Engineer: Which surface of the target, a peptidylprolyl isomerase from the Terrabacteria group, does this nanobody cover?

Target sequence: MCIKPDKNYTATLYTTQGNITIKLHPEYAPVTVNNFVVLAANGYYNGITFWDAPDWEIQGGDPLGNGRGGPGYTLPEEKTNGLKWDPGSVGMARIPGGPVNGSQFFITKLPWPGAGPTAAYNYFGEVTGGLLDHVAAITPGDRINTITITVS

Starting nanobody: QVQLQESGGGLVQPGGSLRLSCAASGFIDGGDLLNWVRQAPGEGREWVSSIFADGTDTYYADSVKGRFTIARDNVKNTLYLLMDSLKSDDTAVYYCARSKGLVGFGEGSISSWGQGTQVTVSS

Predicted structure:
């Protein structure tokens, strides 16, 4: 694992609707954040679309662009008891009650009750810039041009 | 509106086999995920297996991998769970469930549940 718990990690998504800045939370989901940073730094997300954008969230990170793809591996569940899914929360998609997708993520646009007792989502980031404009403007087919990771 | 109805449960000896069916009424998008979930007495629900509704990409819990097979019949609009080498630990009510992809509102992404069918493996 290359993520250091005493460092701050910020992802800037350069999208077709403008930049989205996400503060990553390795203290909540260290395996998930490490995986996201590795994929982003290696250009895995470059050109990948947001394939769905209902009123309450946007979904992306699927190389197939249809909700069914991933990197060929899954992640373990990383529960974070007591966290609230305020607008701008970032989590990983998953089979309900089953394995966590290795690359597909979502960003909430509305307060979200989160998982029930049988399906928790790995909460790994929060939007700190672009929520009310750039995230809100995303529609299916908008894409990530590139992601940069800033360590401080 | 999708309605789901499980059948095929019953009493079986260890090492035996059963086939569960889940008949669906209403439209199921090929991109929907169809799931088998089970609940043993006094326990929470445990995910068992999933398949995308177009019959591709299957997933299994480690506890059933190699023993259970999930299958989809698009013509009959039916989901199956073929259970071989049954163990007493497999005793549970088995539910089929439909989810609208990998992210959902409420109890994860699950949007429809069946009524359940009892499987009892008696040792």
């Amino acid at each position: 694992m290359c993520i250091k718990p005493d460092k701050n990690y910020t992802a800037t998504l350069y999208t077709t609707q403008g930049n989205i800045t996400i503060k990553l939370h390795p203290e909540y989901a260290p395996v998930t954040v490490n995986n996201f940073v590795v994929l982003a730094a290696n250009g895995y997300y470059n050109g990948i679309t947001f394939w769905d954008a209902p009123d309450w969230e946007i979904q992306g990170g699927d190389p197939l662009g249809n909700g069914r793809g991933g990197p060929g591996y899954t992640l373990p569940e990383e529960k974070t008891n007591g966290l609230k899914w305020d607008p701008g929360s970032v989590g990983m998609a998953r089979i309900p009650g089953g394995p966590v997708n290795g690359s597909q993520f979502f960003i909430t646009k509305l307060p979200w009750p989160g998982a029930g007792p049988t399906a928790a989502y790995n909460y790994f980031g929060e939007v700190t810039g672009g929520l009310l404009d750039h995230v809100a403007a995303i529609t299916p087919g908008d894409r990530i041009n590139t992601i940069t990771i800033t360590v401080s | 509106q999708v309605q789901l109805q499980e059948s095929g449960g019953g009493l079986v000896q260890p090492g035996g086999s059963l086939r569960l069916s889940c008949a669906a009424s209403g439209f199921i998008d090929g991109g929907d995920l169809l799931n088998w979930v089970r609940q043993a007495p006094g326990e929470g629900r445990e995910w068992v297996s999933s398949i995308f509704a177009d019959g591709t990409d299957t997933y299994y819990a480690d506890s059933v991998k190699g023993r259970f097979t999930i299958a989809r019949d698009n013509v009959k609009n039916t989901l199956y769970l073929l259970m071989d080498s049954l163990k007493s630990d497999d005793t549970a009510v088995y539910y089929c469930a439909r989810s609208k992809g990998l992210v959902g509102f409420g109890e994860g992404s699950i949007s429809s549940w069946g009524q359940g069918t009892q499987v009892t493996v008696s040792s």

Analyst: It covers the target loops bearing Arg68 and Ile95 and reaches strand residues Gln59 and Phe106. Numbering is sequential along each chain, without an antibody scheme. All structures and binding effects here are computed, with no experimental test.

Engineer: What does L102Y do in the nanobody's CDR3?

Analyst: Leu102 lies against target Ala93, Arg94, Ile95 and Asn101. Computed binding goes up, making this mutant the baseline. The pose shifts: tyrosine reaches target Arg68 and Gln104, its backbone hydrogen-bonds to Gln59 and Gly67, and binder Lys100 pairs with target Asp52. Both the ring and the repositioning may contribute.

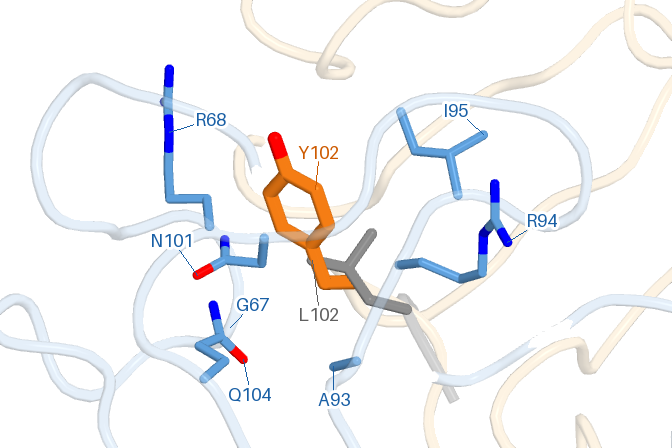
L102Y, old side chain gray and new orange, with target Arg68, Ile95 and Gln104 in blue. In every panel, a dashed line is a polar contact in that particular model; the text counts only contacts that most of the models share.

Engineer: How about T56E+D57Y+Y102L?

Analyst: All three original residues contact target Arg68, Thr56 by a hydrogen bond and Asp57 by a salt bridge. The combination is expected to hurt. Glu56 supplies a replacement bridge, but Leu102 touches less than tyrosine and lacks its backbone bonds, one possible cause among simultaneous changes.

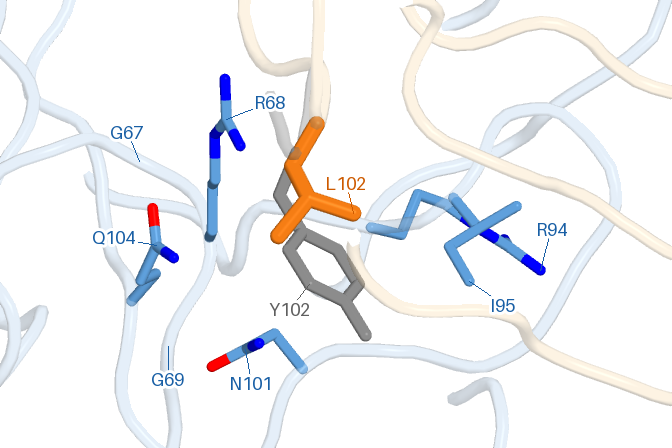
Y102L with target Arg68, Arg94 and Ile95.

Engineer: And G30D+G31D+F52W?

Analyst: Both CDR1 glycines graze target Arg68, while Phe52 in CDR2 rests against it. This mutant is expected to be a stronger binder and becomes the baseline. Asp30's backbone bonds to that arginine, Asp31 salt-bridges it and hydrogen-bonds to target Asn66, and Trp52 also reaches target Ile95. Complementary charge and broader packing plausibly help, though their shares are unresolved.

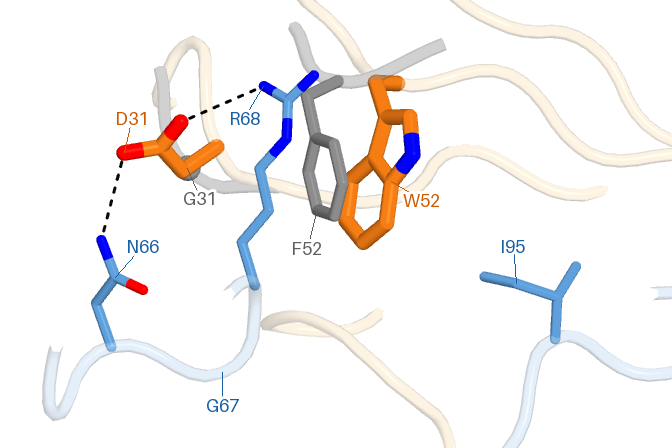
G31D+F52W with target Asn66, Arg68 and Ile95.

Engineer: What happens with D54N+Y102T+S109R?

Analyst: Binder Asp54 salt-bridges target Arg68, Tyr102 spans both target loops, and Ser109 skims target Trp56 and Glu57. Computed binding goes down sharply. Arg109 gains bridges to target Asp52 and Glu57, but losing the Asp54 bridge and the tyrosine's packing probably outweighs them.

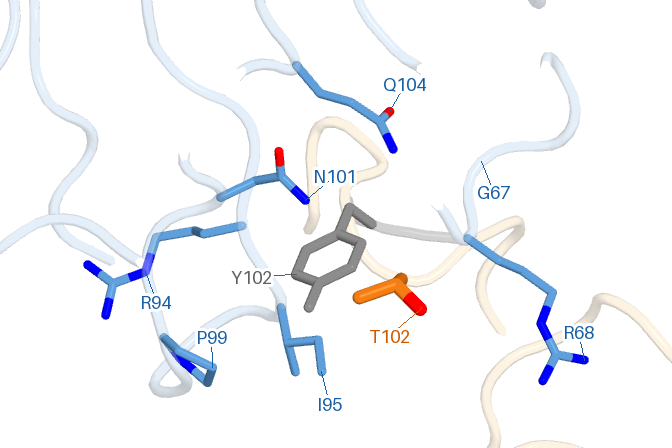
Y102T with target Gly67, Arg68 and Ile95.

Engineer: What about G104P?

Analyst: Gly104's backbone hydrogen-bonds to target Gln59 and Tyr121. Proline is strongly disfavored by the calculation. It touches target Glu57 and Phe106, but both bonds disappear. With a constrained ring and no amide hydrogen, it likely cannot reproduce glycine's backbone interactions.

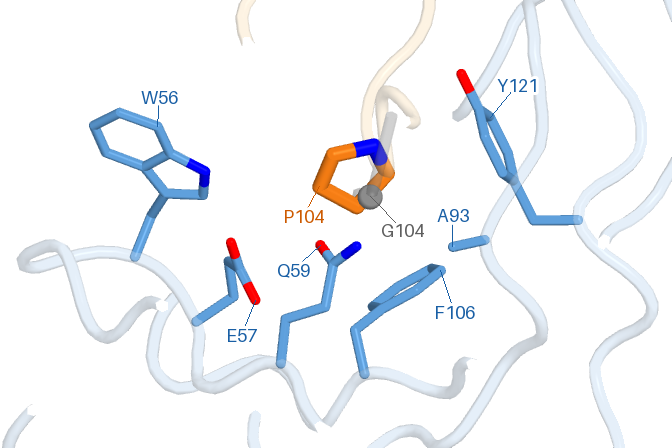
G104P with target Gln59, Phe106 and Tyr121.

Engineer: Does G106T change anything?

Analyst: Binder Gly106 only brushes target Trp112. Computed binding is essentially unchanged, so the baseline stays. Threonine meets target Trp112 and Pro113, perhaps offset by losses such as binder Gly104's bond to target Gln59.

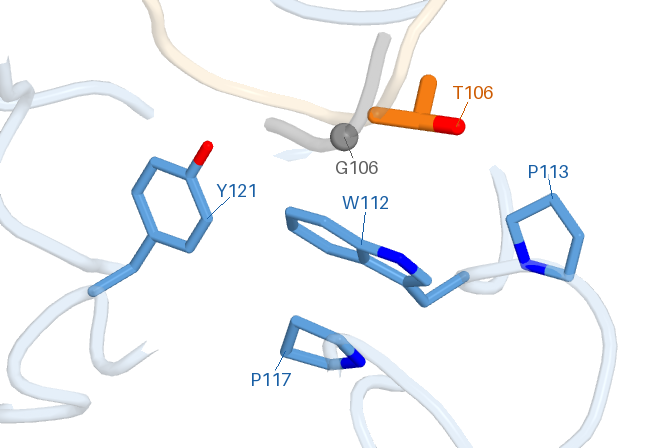
G106T with target Trp112 and Pro113.

Engineer: How does V103K fare?

Analyst: Val103 sits against target Pro96 and shares a backbone hydrogen bond with target Arg94. The mutant is expected to be a weaker binder. Lysine keeps that bond and bridges to target Asp52 and Glu57, but leaves the proline. The new pairs may not repay the lost packing and the cost of stripping water from charges.

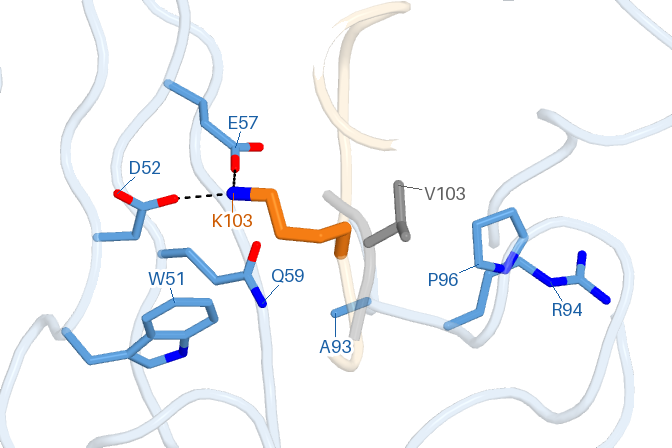
V103K with target Asp52, Glu57 and Pro96.

Engineer: And G101N?

Analyst: Binder Gly101 has only glancing contact with target Trp51 and Gly67. The mutation is expected to hurt badly. No reliable pose emerges, so contacts cannot explain it; the loop may need glycine's small size or flexibility.

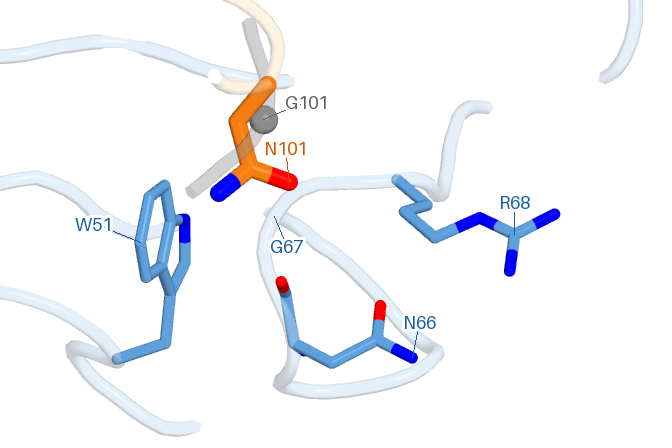
G101N with target Trp51 and Gly67.

Engineer: What does G106L give?

Analyst: Again, the glycine scarcely reaches target Trp112. Computed binding holds about level, and glycine stays. Leucine makes little contact either, suggesting this side chain matters little.

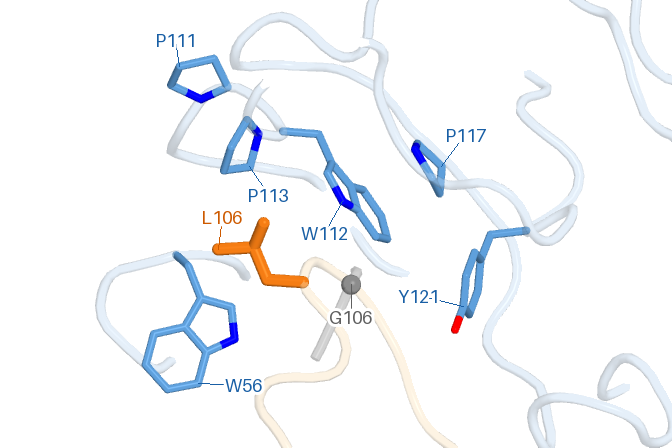
G106L with target Trp112 and Pro113.

Engineer: How about W52Y?

Analyst: Binder Trp52 covers target Arg68 and Ile95. Computed binding goes down. Tyrosine retains only the arginine contact, and binder Asp31 loses its bond to target Asn66. The larger ring seems to fill this space better.

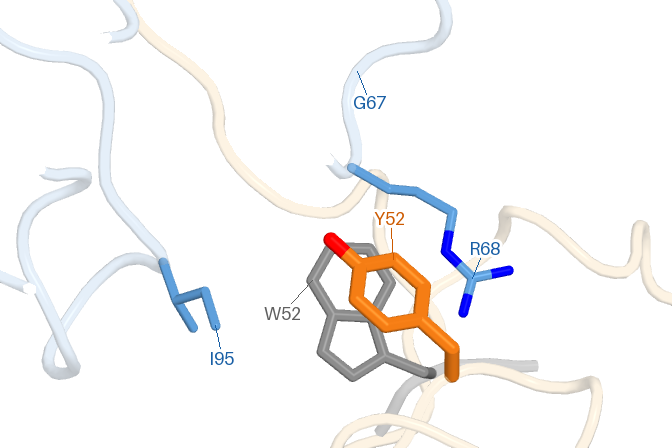
W52Y with target Arg68 and Ile95.

Engineer: What comes of V103R?

Analyst: It replaces the valine that contacts target Arg94 and Pro96, and is disfavored by the calculation. Like lysine, arginine trades the proline for bridges to target Asp52 and Glu57. Binder Lys100 already pairs with that aspartate, so another positive charge may offer little.

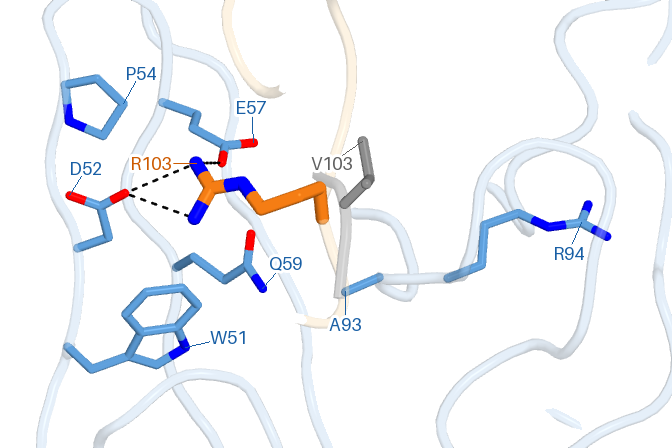
V103R with target Trp51, Asp52 and Glu57.

Engineer: And D31E+Y102H+E107T?

Analyst: Binder Asp31 engages target Asn66 and Arg68, Tyr102 lies across both target loops, and Glu107 meets target Trp112. This mutant is expected to be a much weaker binder. Its placement is too uncertain to read contacts from, and no single mutation can be blamed.

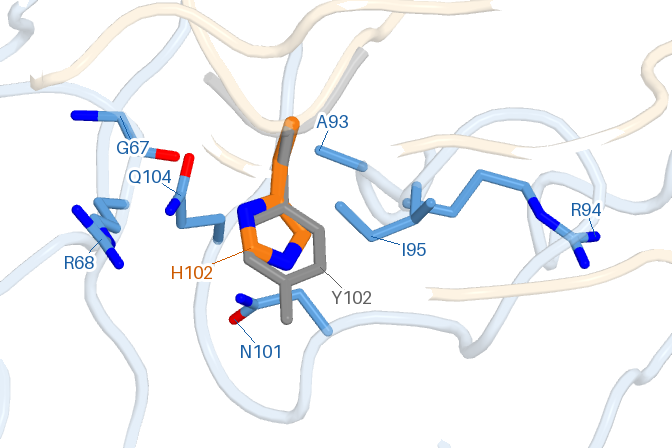
Y102H with target Arg68, Arg94 and Ile95.

Engineer: What is the effect of Y59R?

Analyst: Binder Tyr59 leans on target Ile95 and Pro99. The swap is expected to hurt. Arginine merely grazes target Thr74 and Pro99, suggesting an aromatic ring suits this nonpolar patch better than a flexible, charged chain.

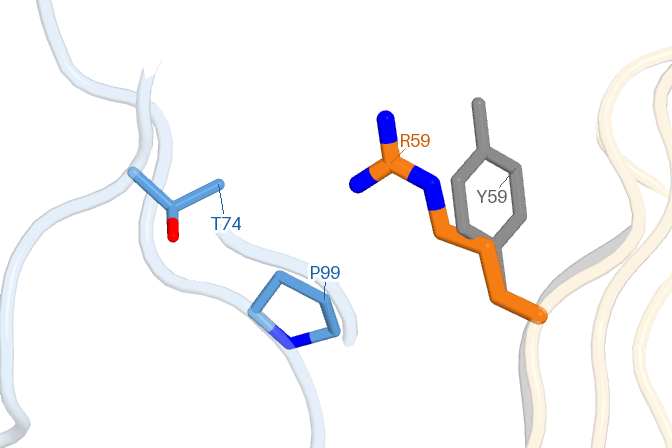
Y59R with target Thr74 and Pro99, the old binder overlaid on the new pose.

Engineer: What about G108L?

Analyst: Binder Gly108 makes marginal contact with target Trp56. Leucine is favored by the calculation and joins the baseline. It settles against target Pro96, while binder Phe105 and Ile110 gain contact with target Trp56. Burying more nonpolar surface is the likely benefit.

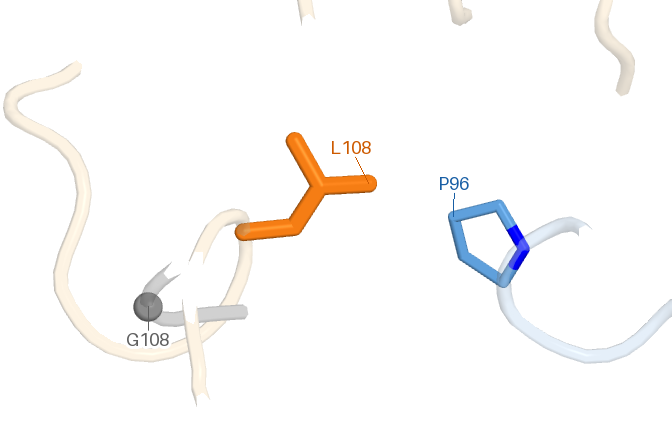
G108L with target Pro96, the old binder overlaid on the new pose.

Engineer: How does V103K+G106T+L108P compare?

Analyst: Binder Val103 and Leu108 both touch target Pro96, while Gly106 skims target Trp112. Computed binding goes down. Lys103 again bridges to target Asp52 and Glu57, and Thr106 meets target Gly116, but neither Lys103 nor Pro108 covers target Pro96. That loss may be responsible, though the effects are not separated.

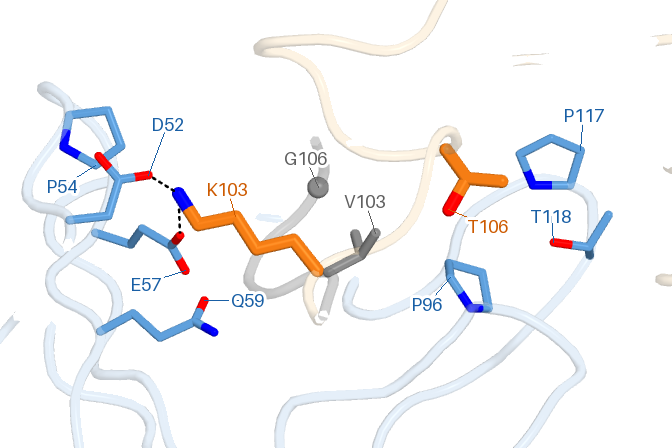
V103K+G106T with target Asp52, Glu57 and Pro96.

Engineer: Which design comes out best overall?

Analyst: G30D+G31D+F52W+L102Y+G108L, which has a confidently modeled interface and is expected to be a much stronger binder than the start.

Its sequence: QVQLQESGGGLVQPGGSLRLSCAASGFIDDDDLLNWVRQAPGEGREWVSSIWADGTDTYYADSVKGRFTIARDNVKNTLYLLMDSLKSDDTAVYYCARSKGYVGFGELSISSWGQGTQVTVSS

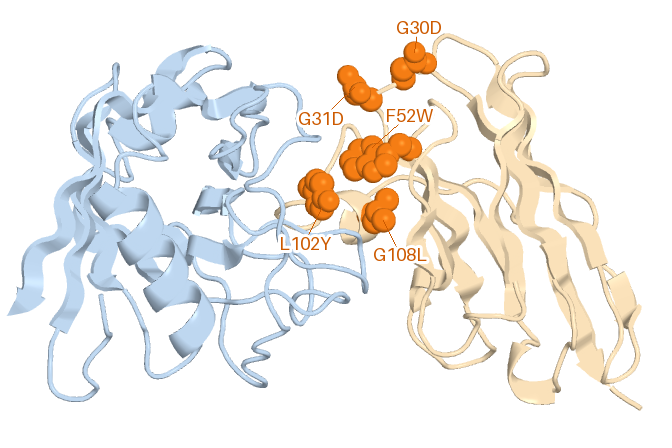
The whole final complex, target pale blue and binder pale orange, with side chains that differ from the start as orange spheres.

Engineer: So what does this target want from a binder?

Analyst: The predictions favor surrounding target Arg68 with acidic side chains at binder positions 31, 54 and 57, plus large aromatics at 52 and 102. The target loop from Ile95 to Pro99 suits nonpolar cover from binder Leu33, Trp47, Tyr59, Val103 and Leu108. CDR3 also contributes backbone hydrogen bonds from positions 102 through 105, broad packing from Phe105 and a salt bridge from Lys100.

They also favor keeping glycine at binder positions 101 and 104, while 106 tolerates threonine or leucine without gain. They argue against positive charges at binder positions 59 and 103, even when, as at 103, new salt bridges replace the lost packing.